# Replacing residues in a nanobody against PilT

The target is twitching motility protein PilT from Nocardiopsis.

Target sequence: MTVLRPRGLILDAGALLQAEDKPNGEVWTYCLQEVEAGRRPLLPAAVLAQVWRGGSRQAGLARVVKVTEVLDFGEDDAKRVGAMLGVSGTCDVVDATVVHASMRTRYAVVTSDPGDISAIGNALNYRVPLITV

Starting nanobody, numbered sequentially rather than by an antibody scheme: QVQLQESGGGLVQPGGSLRLSCAASGSTLSKNYNGWYRQDPGKGRELVALIFPKGDTHYAGSVKGRFTISRDNAKNTVYLEMSSLKPEDTAVYYCNAKFFISYNRAENFWGQGTQVTVSS

Co-folded model of the target and the binder:
């Protein structure tokens, strides 16, 4: 039986913060591997808002952002995420946005806190592919 | 149709320097991710250096501080300047250009390779 690895990556705030702390660590390595495979990691704009401060100390984070495709958050996204929060009984808009991106693409979420992500997915009958960092 | 042509390889003594060139036709390299890869016989290609569309660069740990990737947009050419060469750098070096059509679709182009031999 052939097991297929999840293809494609979505980065959450914990992943970006680890890339800031460890500029040449595993998050950067995953991003390079995706670019080599012909894919850009996905980054919900709301996740970027959680971590971006614009200071020079964020060079490692900025480098990761430059190789990502930043996903807009428009009215349709907001309504769908809001419905997801209602169904899941949760209130974290950004985590729900990350789960939503995974549901649309089947991409794996790179996260330092897989429990929060998986809880939202499970409430929506979706097993989020996860890479814990 | 995109074509990449490498040049500048050869035989060099340890500690020496070489400059590899990769001239492109059929695509504007400044819109691409450009890279140099190298390959030993019987092994897969390993990344040596990348230059991104906006000019940011990345290097493999084994070459950082010794190799420099650059791009001349007017000549549509990517370079790899190699210094402090070691026998371990002996390989066929390939130029790569990757153009993203969308976040999950990229066209990937390779040159035919140029041999670098670092011999004691």
């Amino acid at each position: 039986m052939t097991v297929l690895r999840p293809r494609g990556l979505i980065l959450d705030a914990g992943a970006l913060l680890q890339a800031e702390d460890k500029p040449n660590g595993e998050v950067w390595t995953y991003c390079l591997q995706e670019v080599e495979a012909g894919r850009r990691p996905l980054l919900p704009a709301a996740v970027l808002a959680q971590v971006w401060r614009g200071g020079s100390r964020q060079a490692g984070l900025a480098r990761v952002v430059k190789v990502t495709e930043v996903l807009d958050f428009g009215e349709d996204d907001a309504k769908r995420v809001g419905a997801m929060l209602g169904v899941s009984g949760t209130c974290d808009v950004v985590d729900a946005t990350v789960v939503h991106a995974s549901m649309r693409t089947r991409y794996a979420v790179v996260t330092s806190d897989p429990g929060d992500i998986s809880a939202i997915g499970n409430a929506l009958n979706y097993r989020v592919p996860l890479i814990t960092v | 149709q995109v074509q990449l042509q490498e040049s500048g390889g050869g035989l060099v003594q340890p500690g020496g320097s070489l400059r590899l060139s990769c001239a492109a036709s059929g695509s504007t390299l400044s819109k691409n991710y450009n890279g140099w890869y190298r390959q030993d016989p019987g092994k897969g290609r390993e990344l040596v250096a990348l230059i991104f569309p906006k000019g940011d660069t990345h290097y493999a740990g084994s070459v950082k501080g010794r190799f420099t990737i650059s791009r001349d947009n007017a000549k549509n050419t990517v370079y790899l300047e190699m210094s402090s060469l070691k026998p371990e750098d002996t390989a066929v070096y390939y130029c790569n250009a990757k153009f993203f059509i969308s976040y999950n679709r990229a066209e990937n182009f390779w040159g035919q390779g140029t041999q670098v031999t670092v011999s004691s």

All structures and binding outcomes here are computed predictions, and none comes from an experiment.

## 1. T28P+N32Y+E107L

What happens when the starting binder takes T28P+N32Y+E107L, two replacements in CDR1 and one in CDR3?

Prediction: The set is expected to help binding, and this variant becomes the running best. None of these positions holds a steady contact with the target before or after, but binder R105 gains a backbone-to-backbone hydrogen bond with target G38. The benefit may come through loop shape, and no single replacement can take the credit.

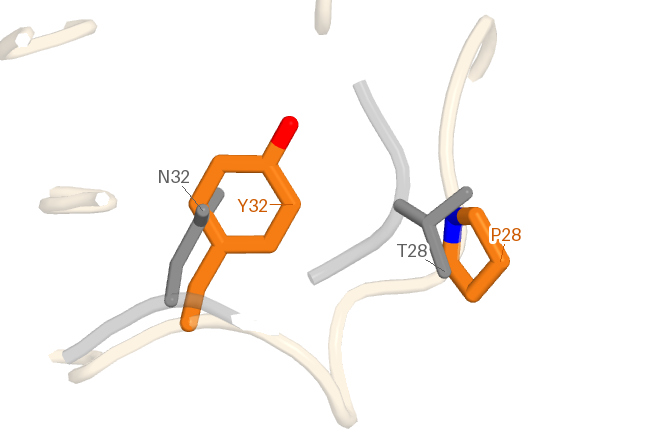
Binder replacements T28P and N32Y, with old side chains gray and new ones orange; target residues, blue in close-ups, are too distant to appear here. Each close-up shows one of several predicted models, with close polar atoms joined by dashes; the description keeps to bonds found in a majority of the models.

## 2. R105Y

How does the running best respond to R105Y in CDR3?

Prediction: Predicted affinity falls sharply, so R105 stays. The arginine's backbone forms a hydrogen bond with that of target G38, whereas the tyrosine variant cannot be placed reliably on the target. Tyrosine has the same backbone groups, so this contact alone does not explain the loss.

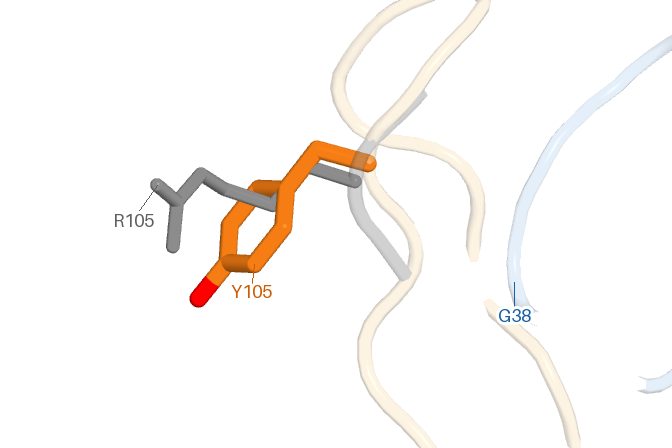
Binder R105Y beside target G38.

## 3. Y103W

What does a larger aromatic ring, Y103W, do in CDR3?

Prediction: It is predicted to weaken binding greatly and is dropped. Binder Y103 lies against target L42, E69 and Y107, while its backbone hydrogen-bonds to the backbone of target R40. With tryptophan, no convincing complex emerges. The double ring may be unable to fit this spot while keeping the two backbones aligned.

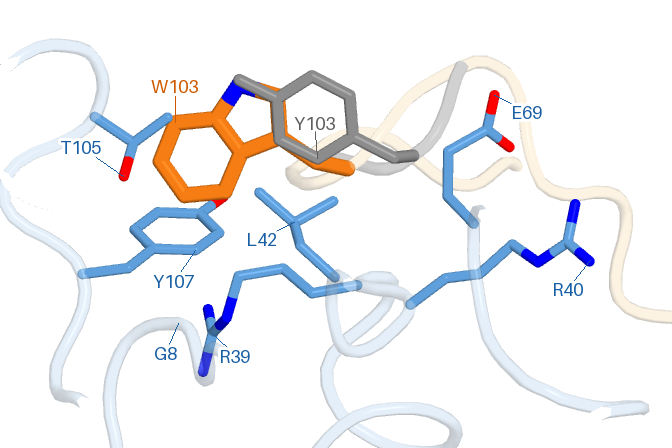
Binder Y103W overlaid on the earlier pose, among target residues including R40, L42, E69 and Y107.

## 4. F52A

What follows from F52A, which trims a CDR2 side chain to a methyl group?

Prediction: The replacement is expected to hurt binding badly, and the running best stands. Binder F52 rests on target W28 and V67; with alanine, the binder's position becomes uncertain. A methyl group probably covers too little of this nonpolar surface.

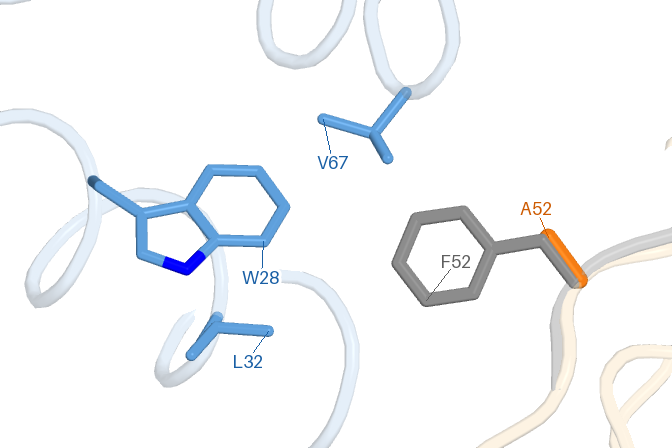
Binder F52A overlaid on the earlier pose, with target W28, L32 and V67.

## 5. D56N

How does D56N, an amide in place of an acid in CDR2, affect binding?

Prediction: There is a large fall in predicted affinity, and D56 is kept. The aspartate forms a salt bridge with target K66, while the asparagine variant has no dependable bound arrangement. The two side chains are close in size and shape, which points to the lost negative charge as the likely cause.

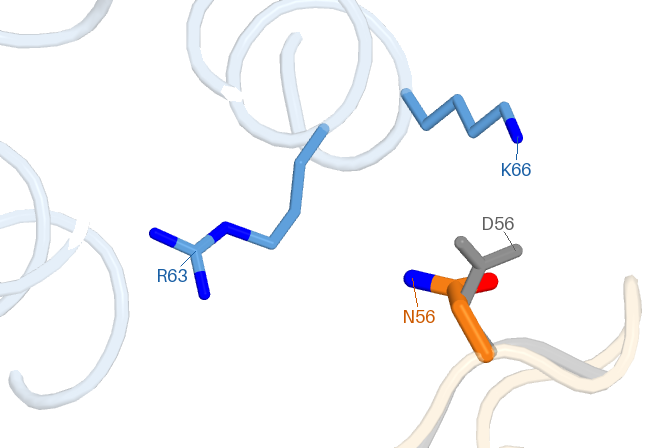
Binder D56N near target R63 and K66.

## 6. A106G

What is the effect of removing a methyl group from CDR3 with A106G?

Prediction: This is predicted to impair binding severely, so alanine remains. Binder A106 sits against target G38, and with glycine the modelled complex is unreliable. Glycine may both remove that close fit and make the loop more flexible, raising the cost of holding it in place.

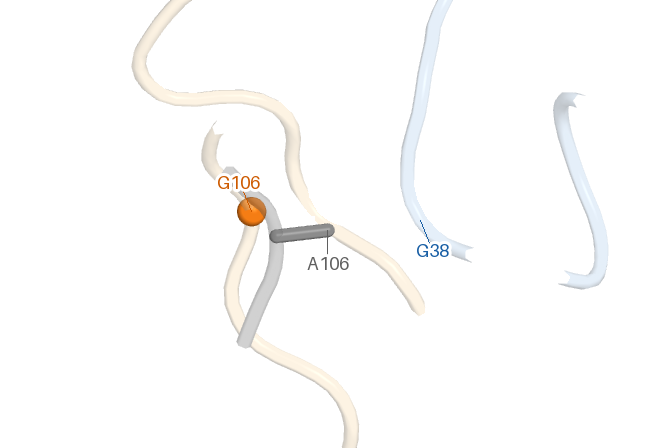
Binder A106G next to target G38.

## 7. Y33F

What happens when Y33F takes the hydroxyl off a CDR1 ring?

Prediction: Predicted affinity rises, and F33 joins the running best. The tyrosine touches target V35, whereas the phenylalanine meets target V67. Binder D56 also settles against target K66, its salt-bridge partner. A wholly nonpolar ring plausibly suits these valines better, since their side chains offer a hydroxyl no hydrogen bond.

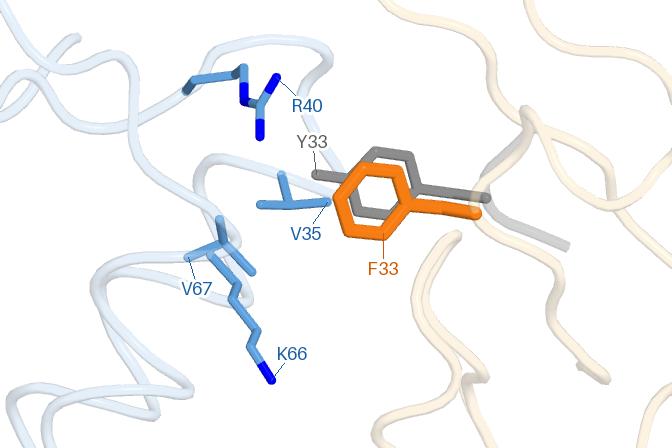
Binder Y33F with target V35, R40, K66 and V67.

## 8. F33R+F100Y+Y103H

How does the binder fare with F33R+F100Y+Y103H, which alters aromatic residues in CDR1 and CDR3?

Prediction: The combination is predicted to weaken binding markedly and is set aside. In the running best, F33 contacts target V67, F100 covers target V35, G38, R39 and R40, and Y103 meets target R40, L42, E69 and Y107. The variant yields no trustworthy structure to compare. Added polarity may disrupt this packing, but the individual effects cannot be separated.

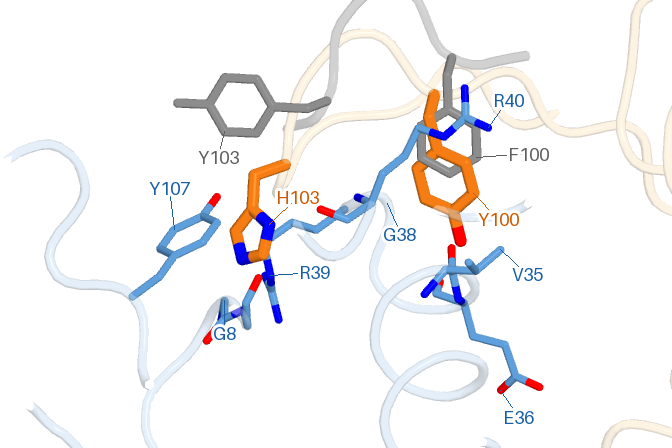
Binder Y103H and F100Y overlaid on the earlier pose, near target residues including V35, G38, R39, R40 and Y107.

## 9. F52G+F100I

What comes of replacing a phenylalanine in both CDR2 and CDR3, as F52G+F100I?

Prediction: Computed affinity falls steeply, and neither replacement is kept. Binder F52 now spans target W28, R63, K66 and V67, and binder F100 lies on target V35 and the G38–R40 loop. Without the rings, no clear binding mode appears. Glycine at 52 could account for this, given the alanine result, so the effect of F100I remains unknown.

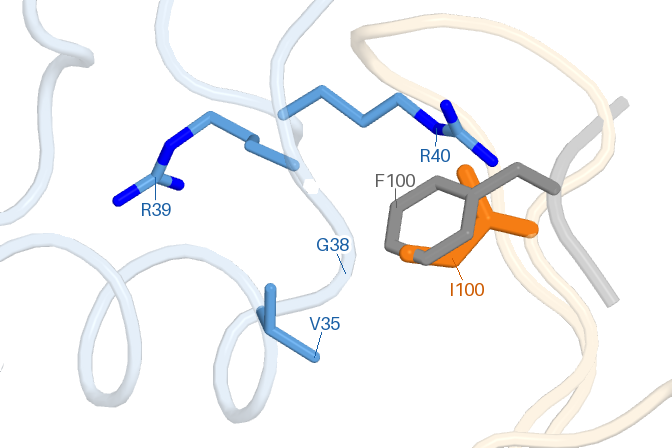
Binder F100I with target V35, G38, R39 and R40.

## 10. D56S

What does the small polar side chain of D56S do in CDR2?

Prediction: Serine is expected to hurt binding greatly, leaving the running best unchanged. Binder D56 both leans on target K66 and pairs with its charge, while the serine variant lacks a well-defined placement. As with asparagine, a neutral hydrogen-bonding group seems a poor substitute for the salt bridge.

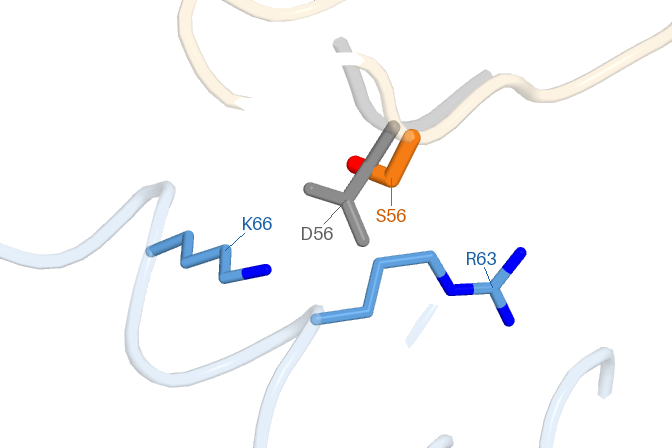
Binder D56S overlaid on the earlier pose, beside target R63 and K66.

## 11. F33M

How does methionine compare with phenylalanine in the CDR1 replacement F33M?

Prediction: F33M is predicted to impair binding heavily and is discarded. The ring presses against target V67, but with methionine the complex is too uncertain to assign contacts. Both residues are hydrophobic, so the flat, rigid shape of the ring probably matters as well.

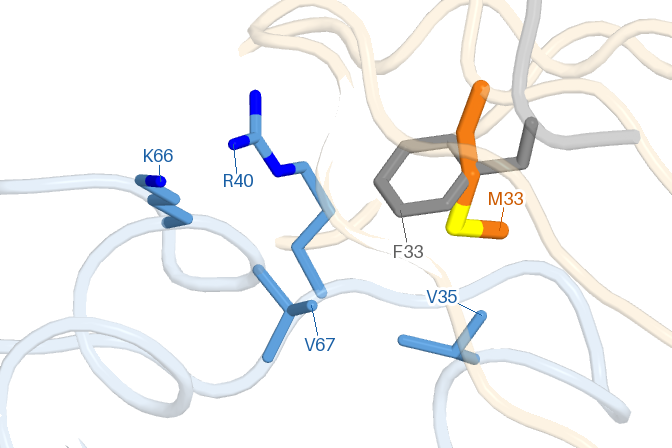
Binder F33M among target V35, R40, K66 and V67.

## 12. F33R+F100I

What results from F33R+F100I, with a charge in CDR1 and a branched side chain in CDR3?

Prediction: Predicted affinity falls far below that of the running best, which keeps both phenylalanines. Binder F33 normally meets target V67, and binder F100 meets target V35 and the G38–R40 loop. No credible docking is found for the variant. Burying arginine beside valine is likely to be costly, although neither replacement is tested alone.

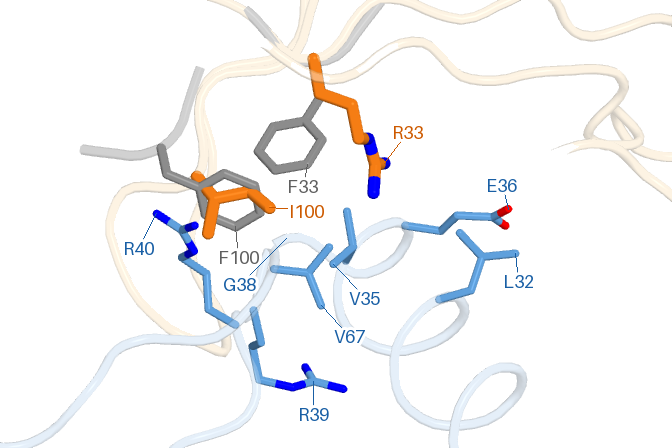
Binder F100I and F33R overlaid on the earlier pose, with target residues including V35, G38, R40 and V67.

## 13. F33L+D56L+R105F

What happens with F33L+D56L+R105F, which places a hydrophobic replacement in each CDR?

Prediction: The set is predicted to weaken binding and is not carried forward. Binder L33 only grazes target V35, where F33 rested on target V67. Binder L56 lies against target R63, giving up the aspartate's packing and salt bridge with target K66. Binder F105 just brushes target G38, as R105 does by this stage, and binder F52 trades target W28 for V35.

A complex can therefore still be modelled without D56. The lost charge pair and looser packing at binder position 33 may both contribute to the decline.

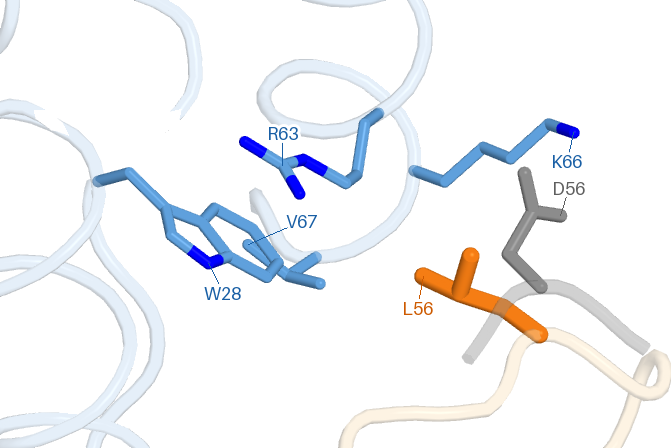
Binder D56L with target W28, R63, K66 and V67.

## 14. F52I

How does CDR2 respond when F52I exchanges a ring for a branched aliphatic side chain?

Prediction: Isoleucine is predicted to strengthen binding greatly, making this the running best. Binder F52 contacts target W28, R63, K66 and V67, and I52 keeps only K66 and V67. Its neighbours gain, however: binder K54 reaches target K66, binder D56 lies against target R63, and binder T57 makes a backbone hydrogen bond to that same arginine.

Isoleucine may be compact enough to let CDR2 settle against the target helix while supplying nonpolar bulk that alanine lacks. The lesson is to examine the whole loop when judging one replacement.

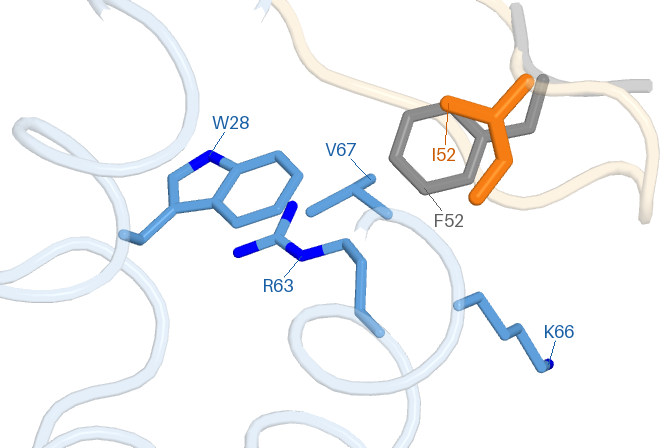
Binder F52I with target W28, R63, K66 and V67.

## 15. F99L

What does the CDR3 replacement F99L do to binding?

Prediction: Predicted affinity is essentially unchanged, and the running best retains F99. Neither phenylalanine nor leucine makes a lasting contact with the target here, which may be why the exchange is tolerated.

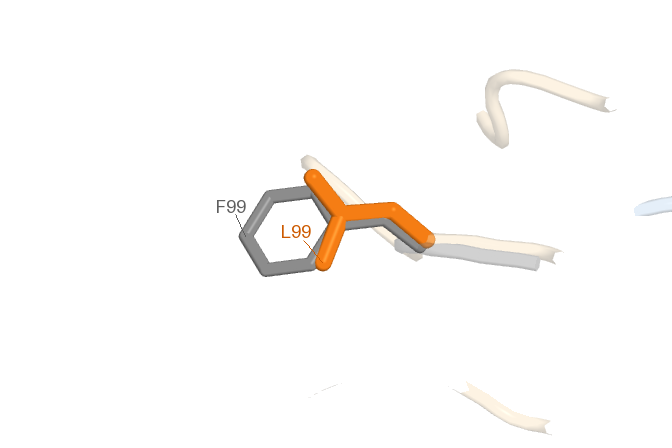
Binder F99L, with no target residue near enough to draw.

## 16. F33L+D56N+A106V

How does F33L+D56N+A106V, spread across the three CDRs, compare with the running best?

Prediction: It is expected to hurt binding severely and is not adopted. Beforehand, binder F33 contacts target V35 and V67, binder D56 touches target R63 and forms the salt bridge with target K66, and binder A106 meets target G38. Afterwards, the binder's placement is unresolved. D56N alone is unfavorable in an earlier design and may be enough to explain this, leaving the roles of the other two open.

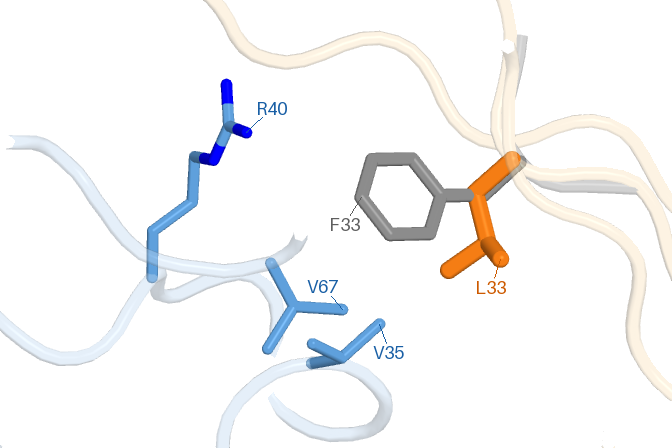
Binder F33L overlaid on the earlier pose, near target V35, R40 and V67.

## 17. F99L+N108D

What happens when CDR3 takes the pair F99L+N108D?

Prediction: Together they are predicted to improve binding, and both enter the running best. Neither position steadily touches the target before or after, but binder K98 regains the hydrogen bond to the backbone of target E36 seen in the starting design. Since F99L alone is neutral, N108D appears responsible, by itself or in concert with L99. It may act indirectly, by helping to position K98.

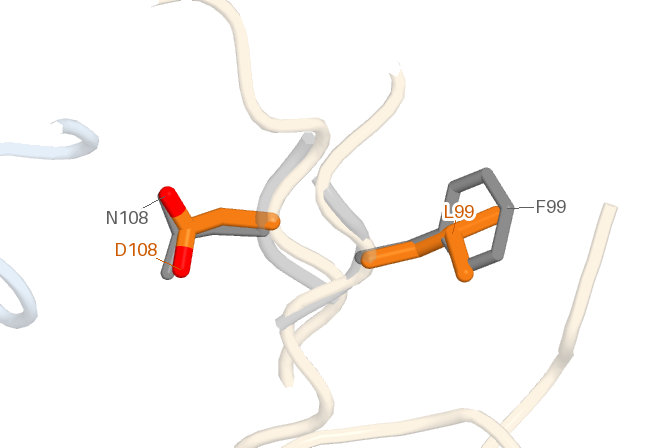
Binder F99L and N108D, with no target residue close enough to show.

## 18. F33Y+K98P+Y103F

What is the effect of F33Y+K98P+Y103F, which restores a CDR1 tyrosine and alters two CDR3 residues?

Prediction: Modelled affinity falls a long way, so the running best holds. There, binder F33 contacts target V35, R40 and V67. Binder K98 lies along target V35 and E36 and hydrogen-bonds to the E36 backbone, while binder Y103 engages target R40, L42, E69 and Y107. The variant gives no reliable complex.

Proline removes lysine's reach and may distort the backbone, and F33Y reverses an earlier gain. The loss cannot be pinned on any one of the three.

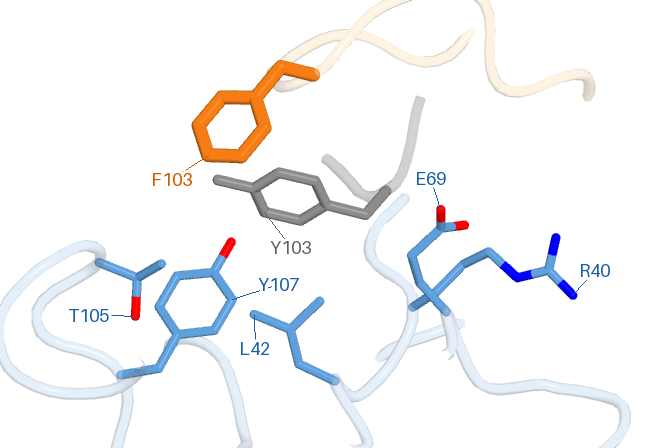
Binder Y103F overlaid on the earlier pose, with target R40, L42, E69, T105 and Y107.

## The final design

The overall best is variant 17, which carries T28P+N32Y+Y33F+F52I+F99L+E107L+N108D. It is predicted to bind far more strongly than the starting nanobody, and its interface is modelled with confidence.

Final sequence: QVQLQESGGGLVQPGGSLRLSCAASGSPLSKYFNGWYRQDPGKGRELVALIIPKGDTHYAGSVKGRFTISRDNAKNTVYLEMSSLKPEDTAVYYCNAKLFISYNRALDFWGQGTQVTVSS

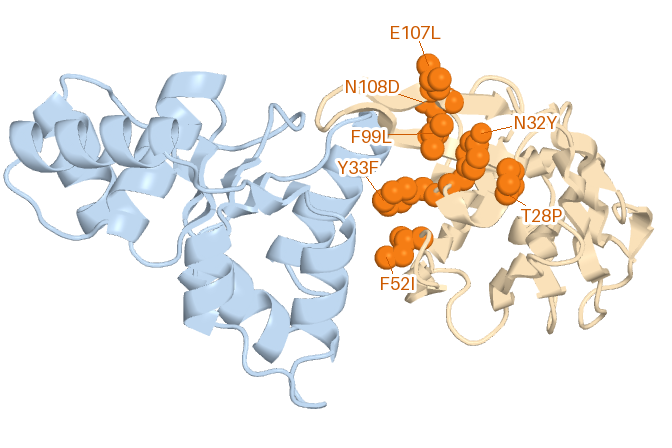
The whole final complex, with the target pale blue, the binder pale orange and the side chains that differ from the start shown as orange spheres.

## What this target wants from a binder

Along the target helix bearing R63, K66 and V67, the predictions favor a close-fitting CDR2. Binder position 52 does best with a medium-sized, branched hydrophobic residue: isoleucine is far ahead of phenylalanine, and alanine far behind. At binder position 56 they favor aspartate, opposite target K66, over neutral asparagine or serine. Beside target V35 and V67, binder position 33 prefers a nonpolar aromatic ring, with phenylalanine better than tyrosine and much better than methionine.

Around the target's G38–R40 loop, the predictions favor keeping binder Y103, R105 and A106, and avoiding tryptophan, tyrosine and glycine at those respective positions. The long side chain of binder K98 and the ring of F100 also carry contacts, but they are replaced only in combinations, so their requirements are less certain. Binder H58, against target W28 and L32, and framework residues Y37 and L47, against target E36, are never varied.

Overall, the predictions favor preserving the salt bridge and the CDR3 contacts while refining hydrophobic shape at binder positions 33 and 52. They also reward some replacements outside the contact surface, which may help neighbouring residues form hydrogen bonds to the target's backbone.